Reading a nanobody interface on the *Simkania negevensis* adhesin

Target, adhesin from *Simkania negevensis* (possibly one domain of it): MLSLALQAAPTAPTLSTLHKLTAQEIAWGHAFEKHILYQGEFPGWIRTRSHLAQHIESILNKPSAIKALKNNRIAYWHYETGTIVIRNPSALDGGTVFQPRRGYEYFLNSIK
Binder, the starting nanobody: EVQLVESGGGLVQAGGSLRLSCVASGINISDSILAWYRQPPGNERDWVATILGDVISYADSVKGRFTVSRDNAKNTLYLQMNSLEPEDTATYYCWDSIYLIWGQGTLVTVSS

Predicted complex (target, then binder):
């Protein structure tokens, strides 16, 4: 999918549509197996990629804090769940989602 | 066609203030994540601030001195810079998350 290059096209999605698509990409990418299945992150109500996509989408639409990063990436912080979502338009799976052990301090000081 | 144009830069003495503008066309700024970056002479671009709706986040180096605001009727993002210091000298850029585009920048020079 050439969505990154085509985002400059006249028919680019709305922000809410972009967030829905990004949430789907991340949930069907590496983060589900790595962070939920292998590392046991996130509450037990997230058991499927569809649950993860819904969680990511809610964070993207209403983050607690937001930080622009290098290489057109964006980091979103969600205070209530201690969650970081990173949108990475250059990544094949759109980015990642995880719960840093250092919480908000990691968001502020370790993500660039 | 989508375009971001920064203005308001110039020469100011330390302790002074400037307001930068980023006028957008082809997008509604209320519907996007926008950011301010700066590039000091001879250095990489550094993140300054990001806005999504009412959620605004600042780099620690500018927090308390810089304020982001927007005027949706003018489709313009502002950066109010107070208590300027020589290390604030940089070219300031506006960035859009949907189209992944940058403005051409506006130069701010802070003299002692």
């Amino acid at each position: 999918m050439l969505s990154l290059a085509l985002q400059a096209a006249p028919t680019a999605p709305t922000l809410s549509t972009l967030h829905k698509l990004t949430a789907q990409e991340i949930a069907w990418g590496h983060a589900f197996e790595k962070h939920i299945l292998y590392q046991g992150e996130f509450p037990g109500w997230i058991r499927t990629r569809s649950h993860l996509a819904q969680h990511i989408e809610s964070i993207l639409n209403k983050p607690s804090a937001i930080k622009a990063l290098k290489n057109n990436r964006i980091a979103y912080w969600h205070y209530e769940t201690g969650t970081i979502v990173i949108r990475n338009p250059s990544a094949l799976d759109g980015g990642t989602v995880f719960q840093p052990r250092r919480g908000y301090e990691y968001f502020l000081n370790s993500i660039k | 066609e989508v375009q971001l144009v920064e203005s308001g830069g110039g020469l100011v003495q330390a302790g002074g203030s400037l307001r930068l503008s980023c006028v957008a066309s082809g997008i509604n700024i209320s519907d996007s994540i926008l950011a301010w970056y700066r590039q000091p002479p001879g250095n990489e671009r550094d993140w300054v601030a990001t806005i999504l709706g009412d959620v605004i986040s600042y780099a620690d180096s500018v927090k308390g001195r810089f304020t982001v605001s927007r005027d949706n009727a003018k489709n313009t993002l502002y950066l109010q810079m107070n208590s300027l210091e020589p290390e604030d000298t940089a070219t300031y850029y506006c960035w859009d998350s949907i189209y992944l585009i940058w403005g051409q920048g506006t130069l701010v020079t802070v003299s002692s």

Residues are numbered sequentially along each chain as shown, so binder numbers may differ from standard antibody schemes. The target surface centers on a strand running from S64 to L69, with I74, Y76 and R87 on neighboring strands. Helix residues L15, L18 and H19 lie on one side, and Y104, F107 and L108 belong to another helix. Much of the site is nonpolar, but exposed backbone, K70, N72 and R87 offer polar partners.

In the starting model, binder I33 packs against target L15, I66, I74 and Y76. Binder T50 and S57 hydrogen-bond to the target backbone at A68 and I66, and Y37 does so at L69. Binder E44 forms a salt bridge with target K70, W47 covers K67 and A68, and W95 reaches N72 and I74. Each mutant below changes the running best, which is replaced only when a mutant scores above it. Structures and outcomes alike are computed; no laboratory measurement supports them.

1. The first mutant carries two edits: I to L at position 33 and L to N at position 100. In the starting design, I33 fills the pocket formed by target L15, I66, I74 and Y76, while L100 lies against N72 and P89. The calculation strongly disfavors the pair, and the starting design remains the running best. The binder can no longer be placed with confidence, so there are no new contacts to interpret. Asparagine probably suits the nonpolar side of the L100 contact poorly, but the two effects cannot be separated.

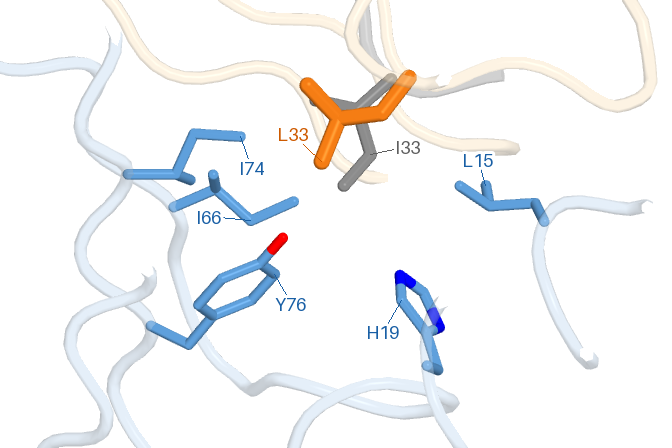
Binder I33L, with the old side chain gray, the new one orange and target residues L15, H19, I66, I74 and Y76 blue. Only one of the repeated predictions is pictured each time, with dashes for its possible hydrogen bonds; a bond that most other predictions lack is treated as absent in the text.

2. Here the edits are S to H at position 57 and I to L at position 98. S57 hydrogen-bonds to the backbone of target I66; I98 packs against L15. The mutant scores far below the running best, which stays in place. Again the model gives no reliable placement. Histidine is much bulkier than serine and may crowd the strand, though this is only an inference and the I98L edit could also contribute.

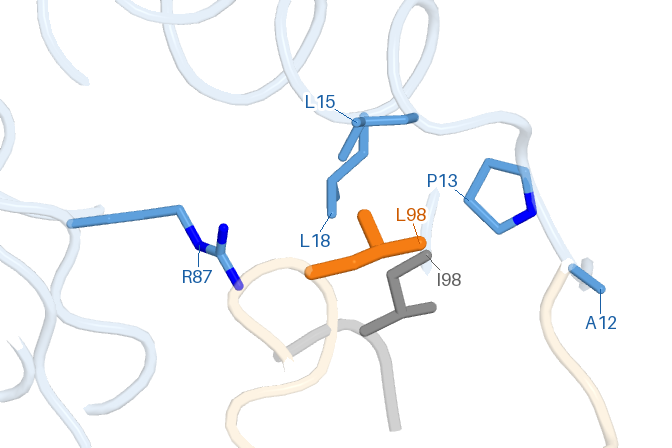
Binder I98L beside target residues A12, P13, L15, L18 and R87.

3. The next edits are V to I at position 55 and S to T at position 57. V55 has only slight contact with target P63, S64, A65 and I66, and S57 holds its hydrogen bond to the I66 backbone. The modelled interface improves, and this mutant becomes the running best. I55 now packs against P63, while T57 keeps the hydrogen bond and adds contact with A65. Binder W47 also gains L108. Both edits add a little nonpolar surface, which likely helps, but their shares are unknown.

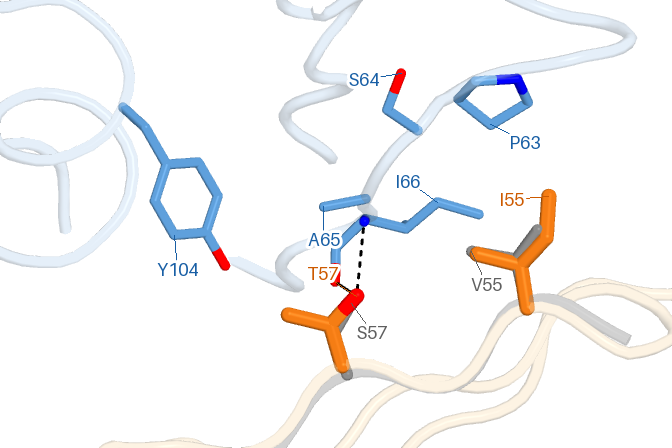
Binder V55I and S57T near target residues P63, S64, A65, I66 and Y104.

4. This mutant changes L to Y at position 52 and I to P at position 98. L52 packs against target P63 and I66, and I98 against L15. The predicted effect is positive, and both edits carry forward into a new running best. Y52 keeps the old contacts, adds L15 and H19, and hydrogen-bonds to the N61 backbone. P98 still meets L15, and S97 now reaches R87 with its side chain instead of its backbone. Tyrosine's ring and hydroxyl plausibly serve this mixed surface better than leucine, though P98 may share the credit.

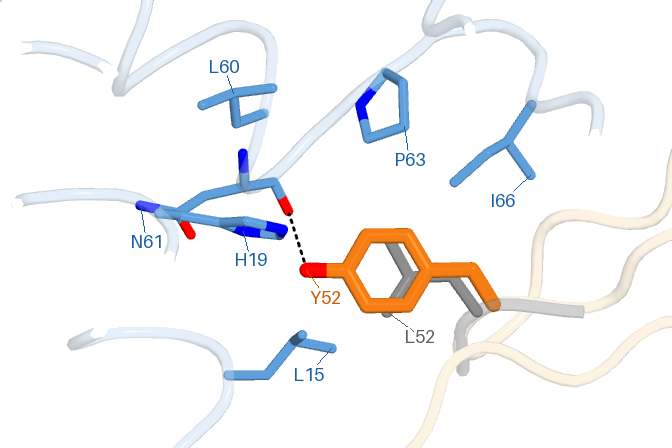
Binder L52Y among target residues L15, H19, L60, N61, P63 and I66.

5. Two neighbors change together: T to I at position 57 and Y to L at position 58. T57 packs against target A65 and hydrogen-bonds to the I66 backbone, whereas Y58 only grazes L108. The modelled interface deteriorates severely, and the running best is kept. No dependable pose remains. Isoleucine cannot make threonine's side-chain hydrogen bond, a likely cost, but the loss of Y58 is not tested separately.

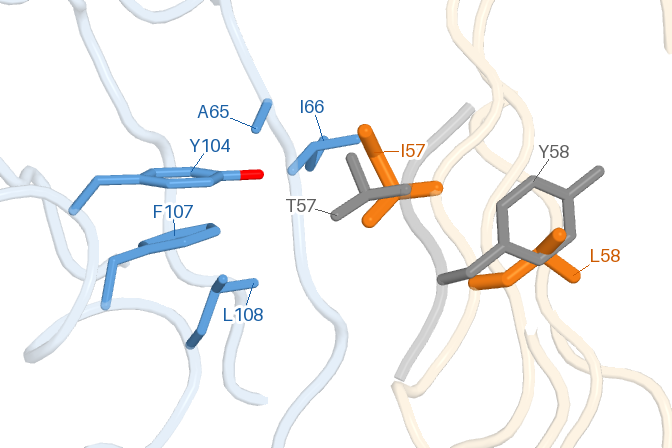
Binder T57I and Y58L near target residues A65, I66, Y104, F107 and L108.

6. The edits are I to M at position 55 and Y to V at position 99. I55 packs against target P63 and A65; Y99 packs against A12. This mutant scores below the running best and is set aside. M55 actually touches more, adding S64 and I66, while V99 scarcely reaches A12. The smaller side chain at 99 may explain part of the loss, and the wider contact at 55 evidently does not make up for it.

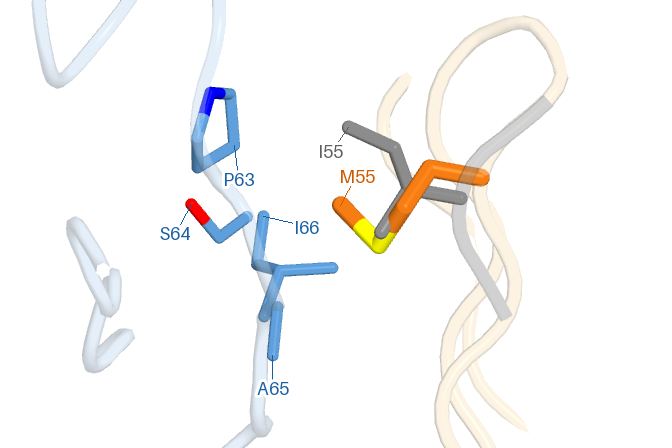
Binder I55M against target residues P63, S64, A65 and I66.

7. Position 33 changes from I to S and position 100 from L to G. I33 occupies the L15, I66, I74 and Y76 pocket, and L100 rests on N72. The calculation disfavors this mutant by a wide margin, so nothing carries forward. The complex loses any confident placement. Both edits remove nonpolar bulk, which probably leaves the target's greasy surface poorly covered.

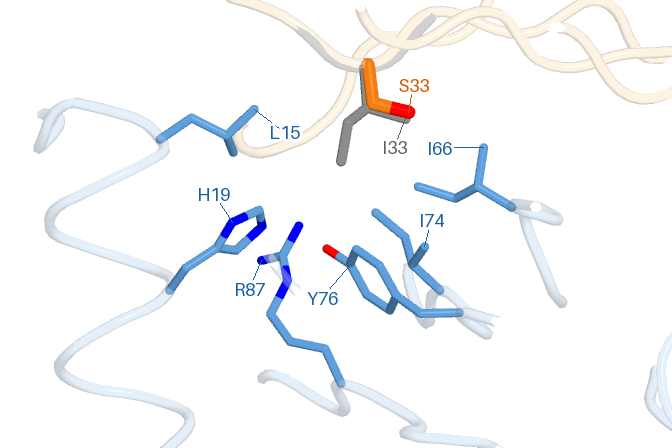
Binder I33S, laid onto the earlier design's pose, with target residues L15, H19, I66, I74, Y76 and R87.

8. Now I becomes V at position 55 and T becomes N at position 57. I55 touches target P63 and A65, and T57 combines packing on A65 with a hydrogen bond to the I66 backbone. The predicted effect is negative, and the running best stands. V55 gives up P63 but gains I66; N57 retains the hydrogen bond and packs against A65 and I66. Elsewhere, W47 loses L108 and W95 loses A68. The direct contacts at 57 look sound, so they do not explain the result; the smaller V55 and the lost tryptophan contacts are possible contributors.

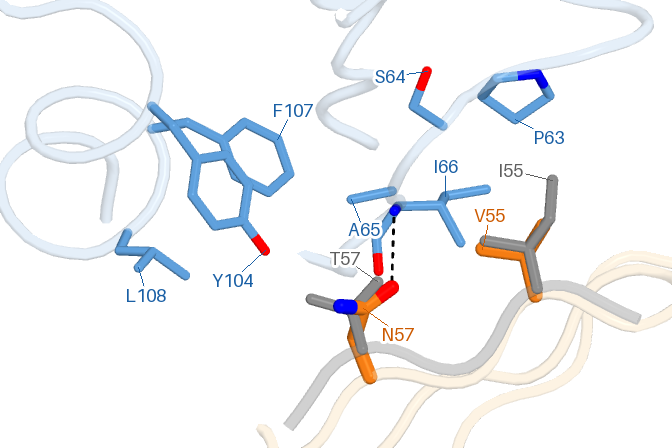
Binder I55V and T57N near target residues P63, S64, A65, I66, Y104, F107 and L108.

9. The edits are T to V at position 50 and L to T at position 100. T50 packs against target I66 and hydrogen-bonds to the A68 backbone; L100 packs against N72. The mutant falls far below the running best and is not kept. V50 spreads over I66, K67 and A68 but has no hydrogen bond, and T100 still meets N72. W47 again loses L108 and W95 loses A68, while P98 gains L18. Losing the polar link to the strand is a plausible cost, with L100T as a possible partner in the damage.

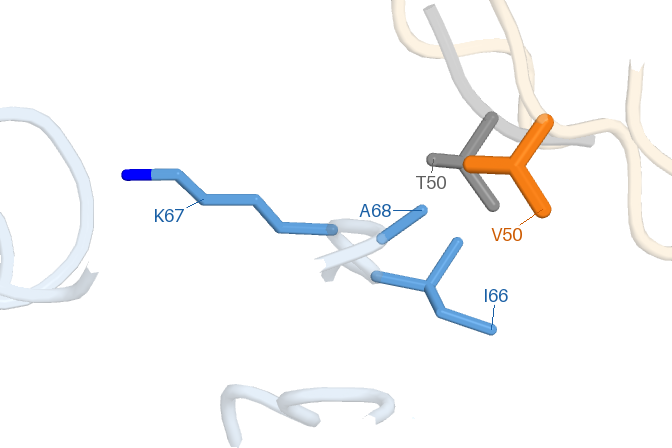
Binder T50V facing target residues I66, K67 and A68.

10. S changes to A at position 97 and P to V at position 98. The S97 side chain hydrogen-bonds to target R87, and P98 packs against L15. The calculation sees essentially no difference, so the running best is retained. A97 still hydrogen-bonds to R87, now through its own backbone, and V98 shifts its packing from L15 to L18. The pair seems tolerated because a polar link and a nonpolar contact both survive in altered form.

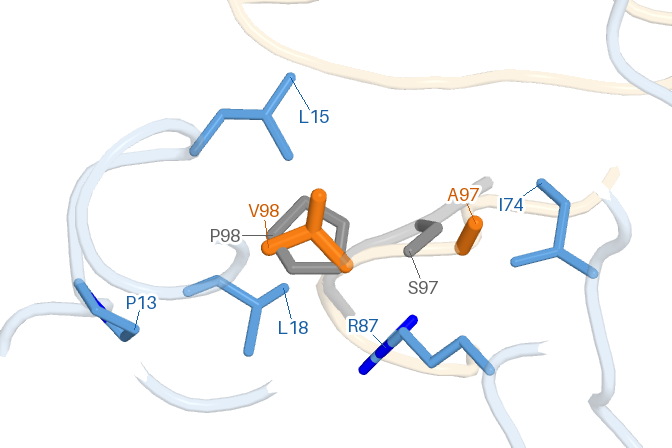
Binder S97A and P98V near target residues P13, L15, L18, I74 and R87.

11. This mutant takes I to L at position 55 and T to W at position 57. I55 sits on target P63 and A65, while T57 packs against A65 and hydrogen-bonds to the I66 backbone. It scores far below the running best, which is unchanged. No trustworthy pose emerges. Tryptophan is far larger than threonine and may not fit, although the leucine at 55 is untested alone.

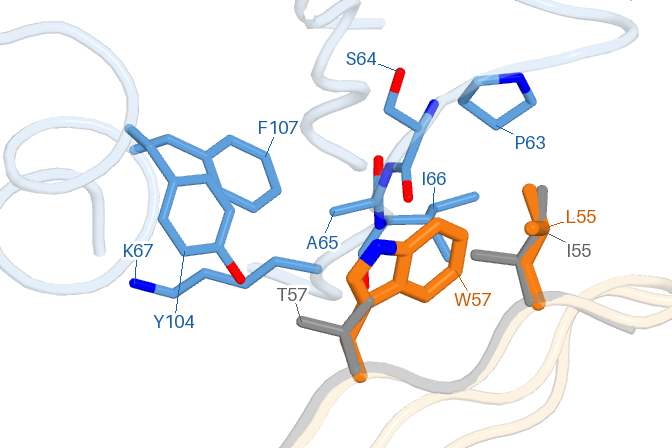
Binder I55L and T57W, laid onto the earlier design's pose, with target residues P63, S64, A65, I66, K67, Y104 and F107.

12. The edits are I to V at position 33 and Y to F at position 99. I33 contacts target L15, I66, I74 and Y76; Y99 contacts A12. The modelled interface deteriorates, and neither edit is carried forward. V33 keeps I66 and I74 but loses L15 and Y76, whereas F99 still packs against A12. Valine's smaller size fits the lost contacts, though removal of the tyrosine hydroxyl could matter too.

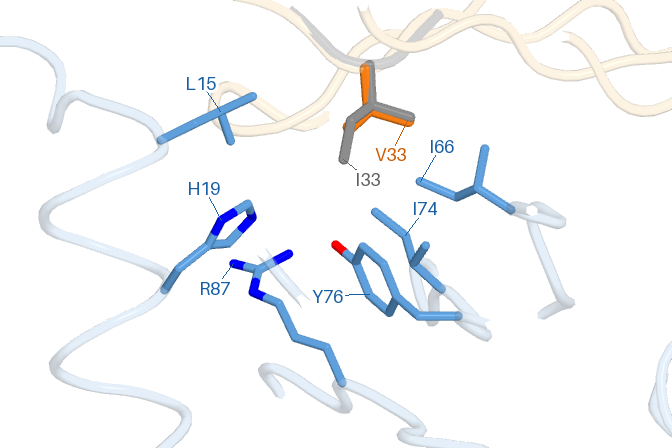
Binder I33V among target residues L15, H19, I66, I74, Y76 and R87.

13. I changes to Q at position 33 and S to V at position 97. I33 fills the same four-residue pocket, and the S97 side chain hydrogen-bonds to target R87. The predicted effect is strongly negative, leaving the running best in place. Q33 hydrogen-bonds to Y76 but packs only against I66, while V97 turns to I74. The binder's T50 swaps its A68 backbone bond for one to I66, Y52 loses H19 and I55 loses A65. P98's backbone picks up R87, and Y99 bonds to the P13 backbone. These new polar links do not compensate, perhaps because glutamine suits a nonpolar pocket poorly.

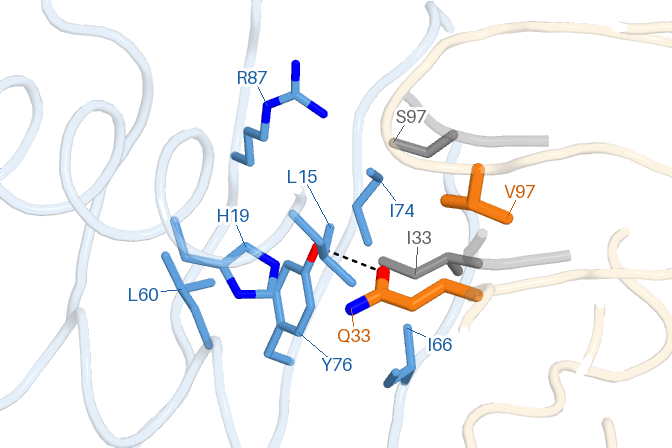
Binder I33Q and S97V near target residues L15, H19, L60, I66, I74, Y76 and R87.

14. Y becomes Q at position 52 and W at position 99. Y52 packs against target L15, H19, P63 and I66 and hydrogen-bonds to the N61 backbone; Y99 packs against A12. The calculation disfavors the mutant, and the running best holds. Q52 keeps L15 and I66 and bonds to the L60 backbone instead, while W99 still covers A12. I33 loses Y76, I55 loses P63 and P98 loses L15. A hydrogen bond without the aromatic ring appears insufficient at 52, but W99 may also contribute.

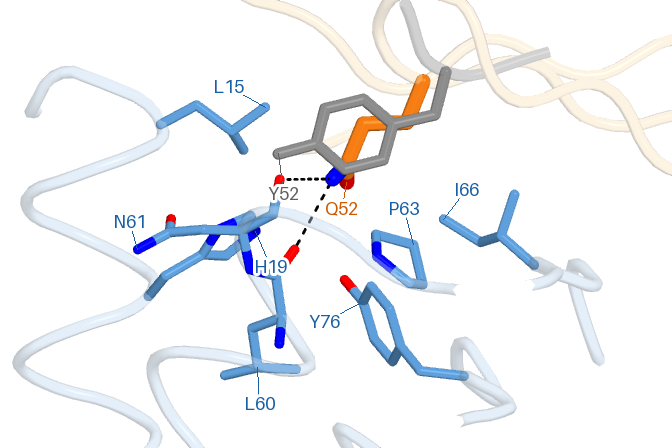
Binder Y52Q among target residues L15, H19, L60, N61, P63, I66 and Y76.

15. The edits are W to F at position 95 and S to N at position 97. W95 packs against target A68, N72 and I74 and hydrogen-bonds to N72; the S97 side chain bonds to R87. The mutant scores far below the running best and is dropped. F95 only skims N72, and N97 makes just slight contact with I74 and R87. I55 also loses A65, and P98 loses L15. Phenylalanine is smaller than tryptophan and cannot hydrogen-bond through its side chain, a likely reason for part of the drop.

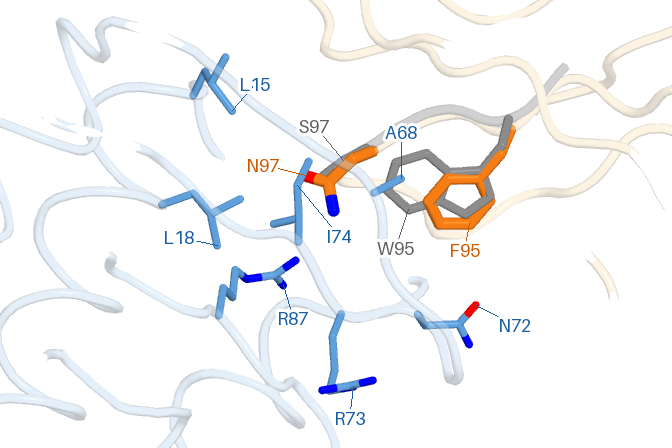
Binder W95F and S97N near target residues L15, L18, A68, N72, R73, I74 and R87.

16. Finally, Y returns to L at position 52 and L changes to Q at position 100. Y52 spans target L15, H19, P63 and I66 with a bond to the N61 backbone, and L100 packs against N72. The modelled interface deteriorates sharply, and the running best survives. L52 keeps only P63 and I66; Q100 packs against N72 and adds a hydrogen bond to it. P98 loses L15. Losing tyrosine's ring and hydroxyl probably hurts, while the extra bond at 100 does not rescue the design.

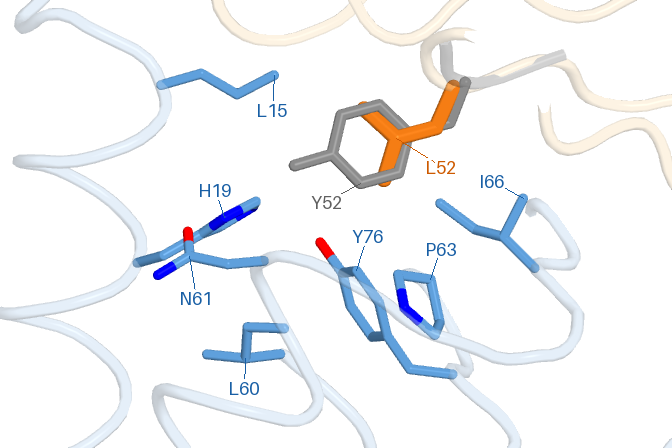
Binder Y52L among target residues L15, H19, L60, N61, P63, I66 and Y76.

The overall best is the mutant from paragraph 4, which combines V55I, S57T, L52Y and I98P. It is predicted to be far better than the starting design, with a confidently modelled interface.

Final binder: EVQLVESGGGLVQAGGSLRLSCVASGINISDSILAWYRQPPGNERDWVATIYGDIITYADSVKGRFTVSRDNAKNTLYLQMNSLEPEDTATYYCWDSPYLIWGQGTLVTVSS

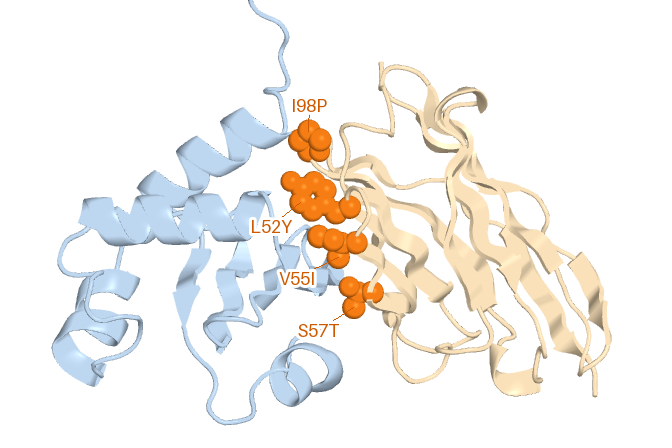
The whole final complex, with the target pale blue, the binder pale orange and the side chains changed from the start shown as orange spheres.

What this target wants from a binder, as the predictions favor it, is a nonpolar core pinned by a few well-placed hydrogen bonds. At 33, keep isoleucine for the L15, I66, I74 and Y76 pocket; leucine, valine, serine and glutamine all appear only in losing pairs. At 52, favor tyrosine, which joins an aromatic ring to a backbone hydrogen bond; glutamine and leucine each supply less, though both were tested with a second edit.

At 55 and 57, isoleucine and threonine work well together against P63, A65 and the I66 backbone. Avoid a bulky tryptophan or a purely nonpolar isoleucine at 57, while remembering that neither was tested alone. Threonine at 50 and tryptophan at 95 each combine packing with a hydrogen bond, and their replacements fare badly in pairs. Leucine at 100 is the cautious choice, since asparagine, glycine, threonine and glutamine all accompany large losses.

Tyrosine at 99 is also worth keeping, but the evidence is weaker: phenylalanine and tryptophan preserve the A12 contact, yet their mutants still score lower. Positions 97 and 98 offer more freedom, as alanine with valine is nearly neutral. Even there, keep a polar link to R87 and a modest nonpolar side chain near L15 or L18. Above all, more contacts or an extra hydrogen bond do not guarantee a better predicted interface; what matters is whether the rest of the packing holds.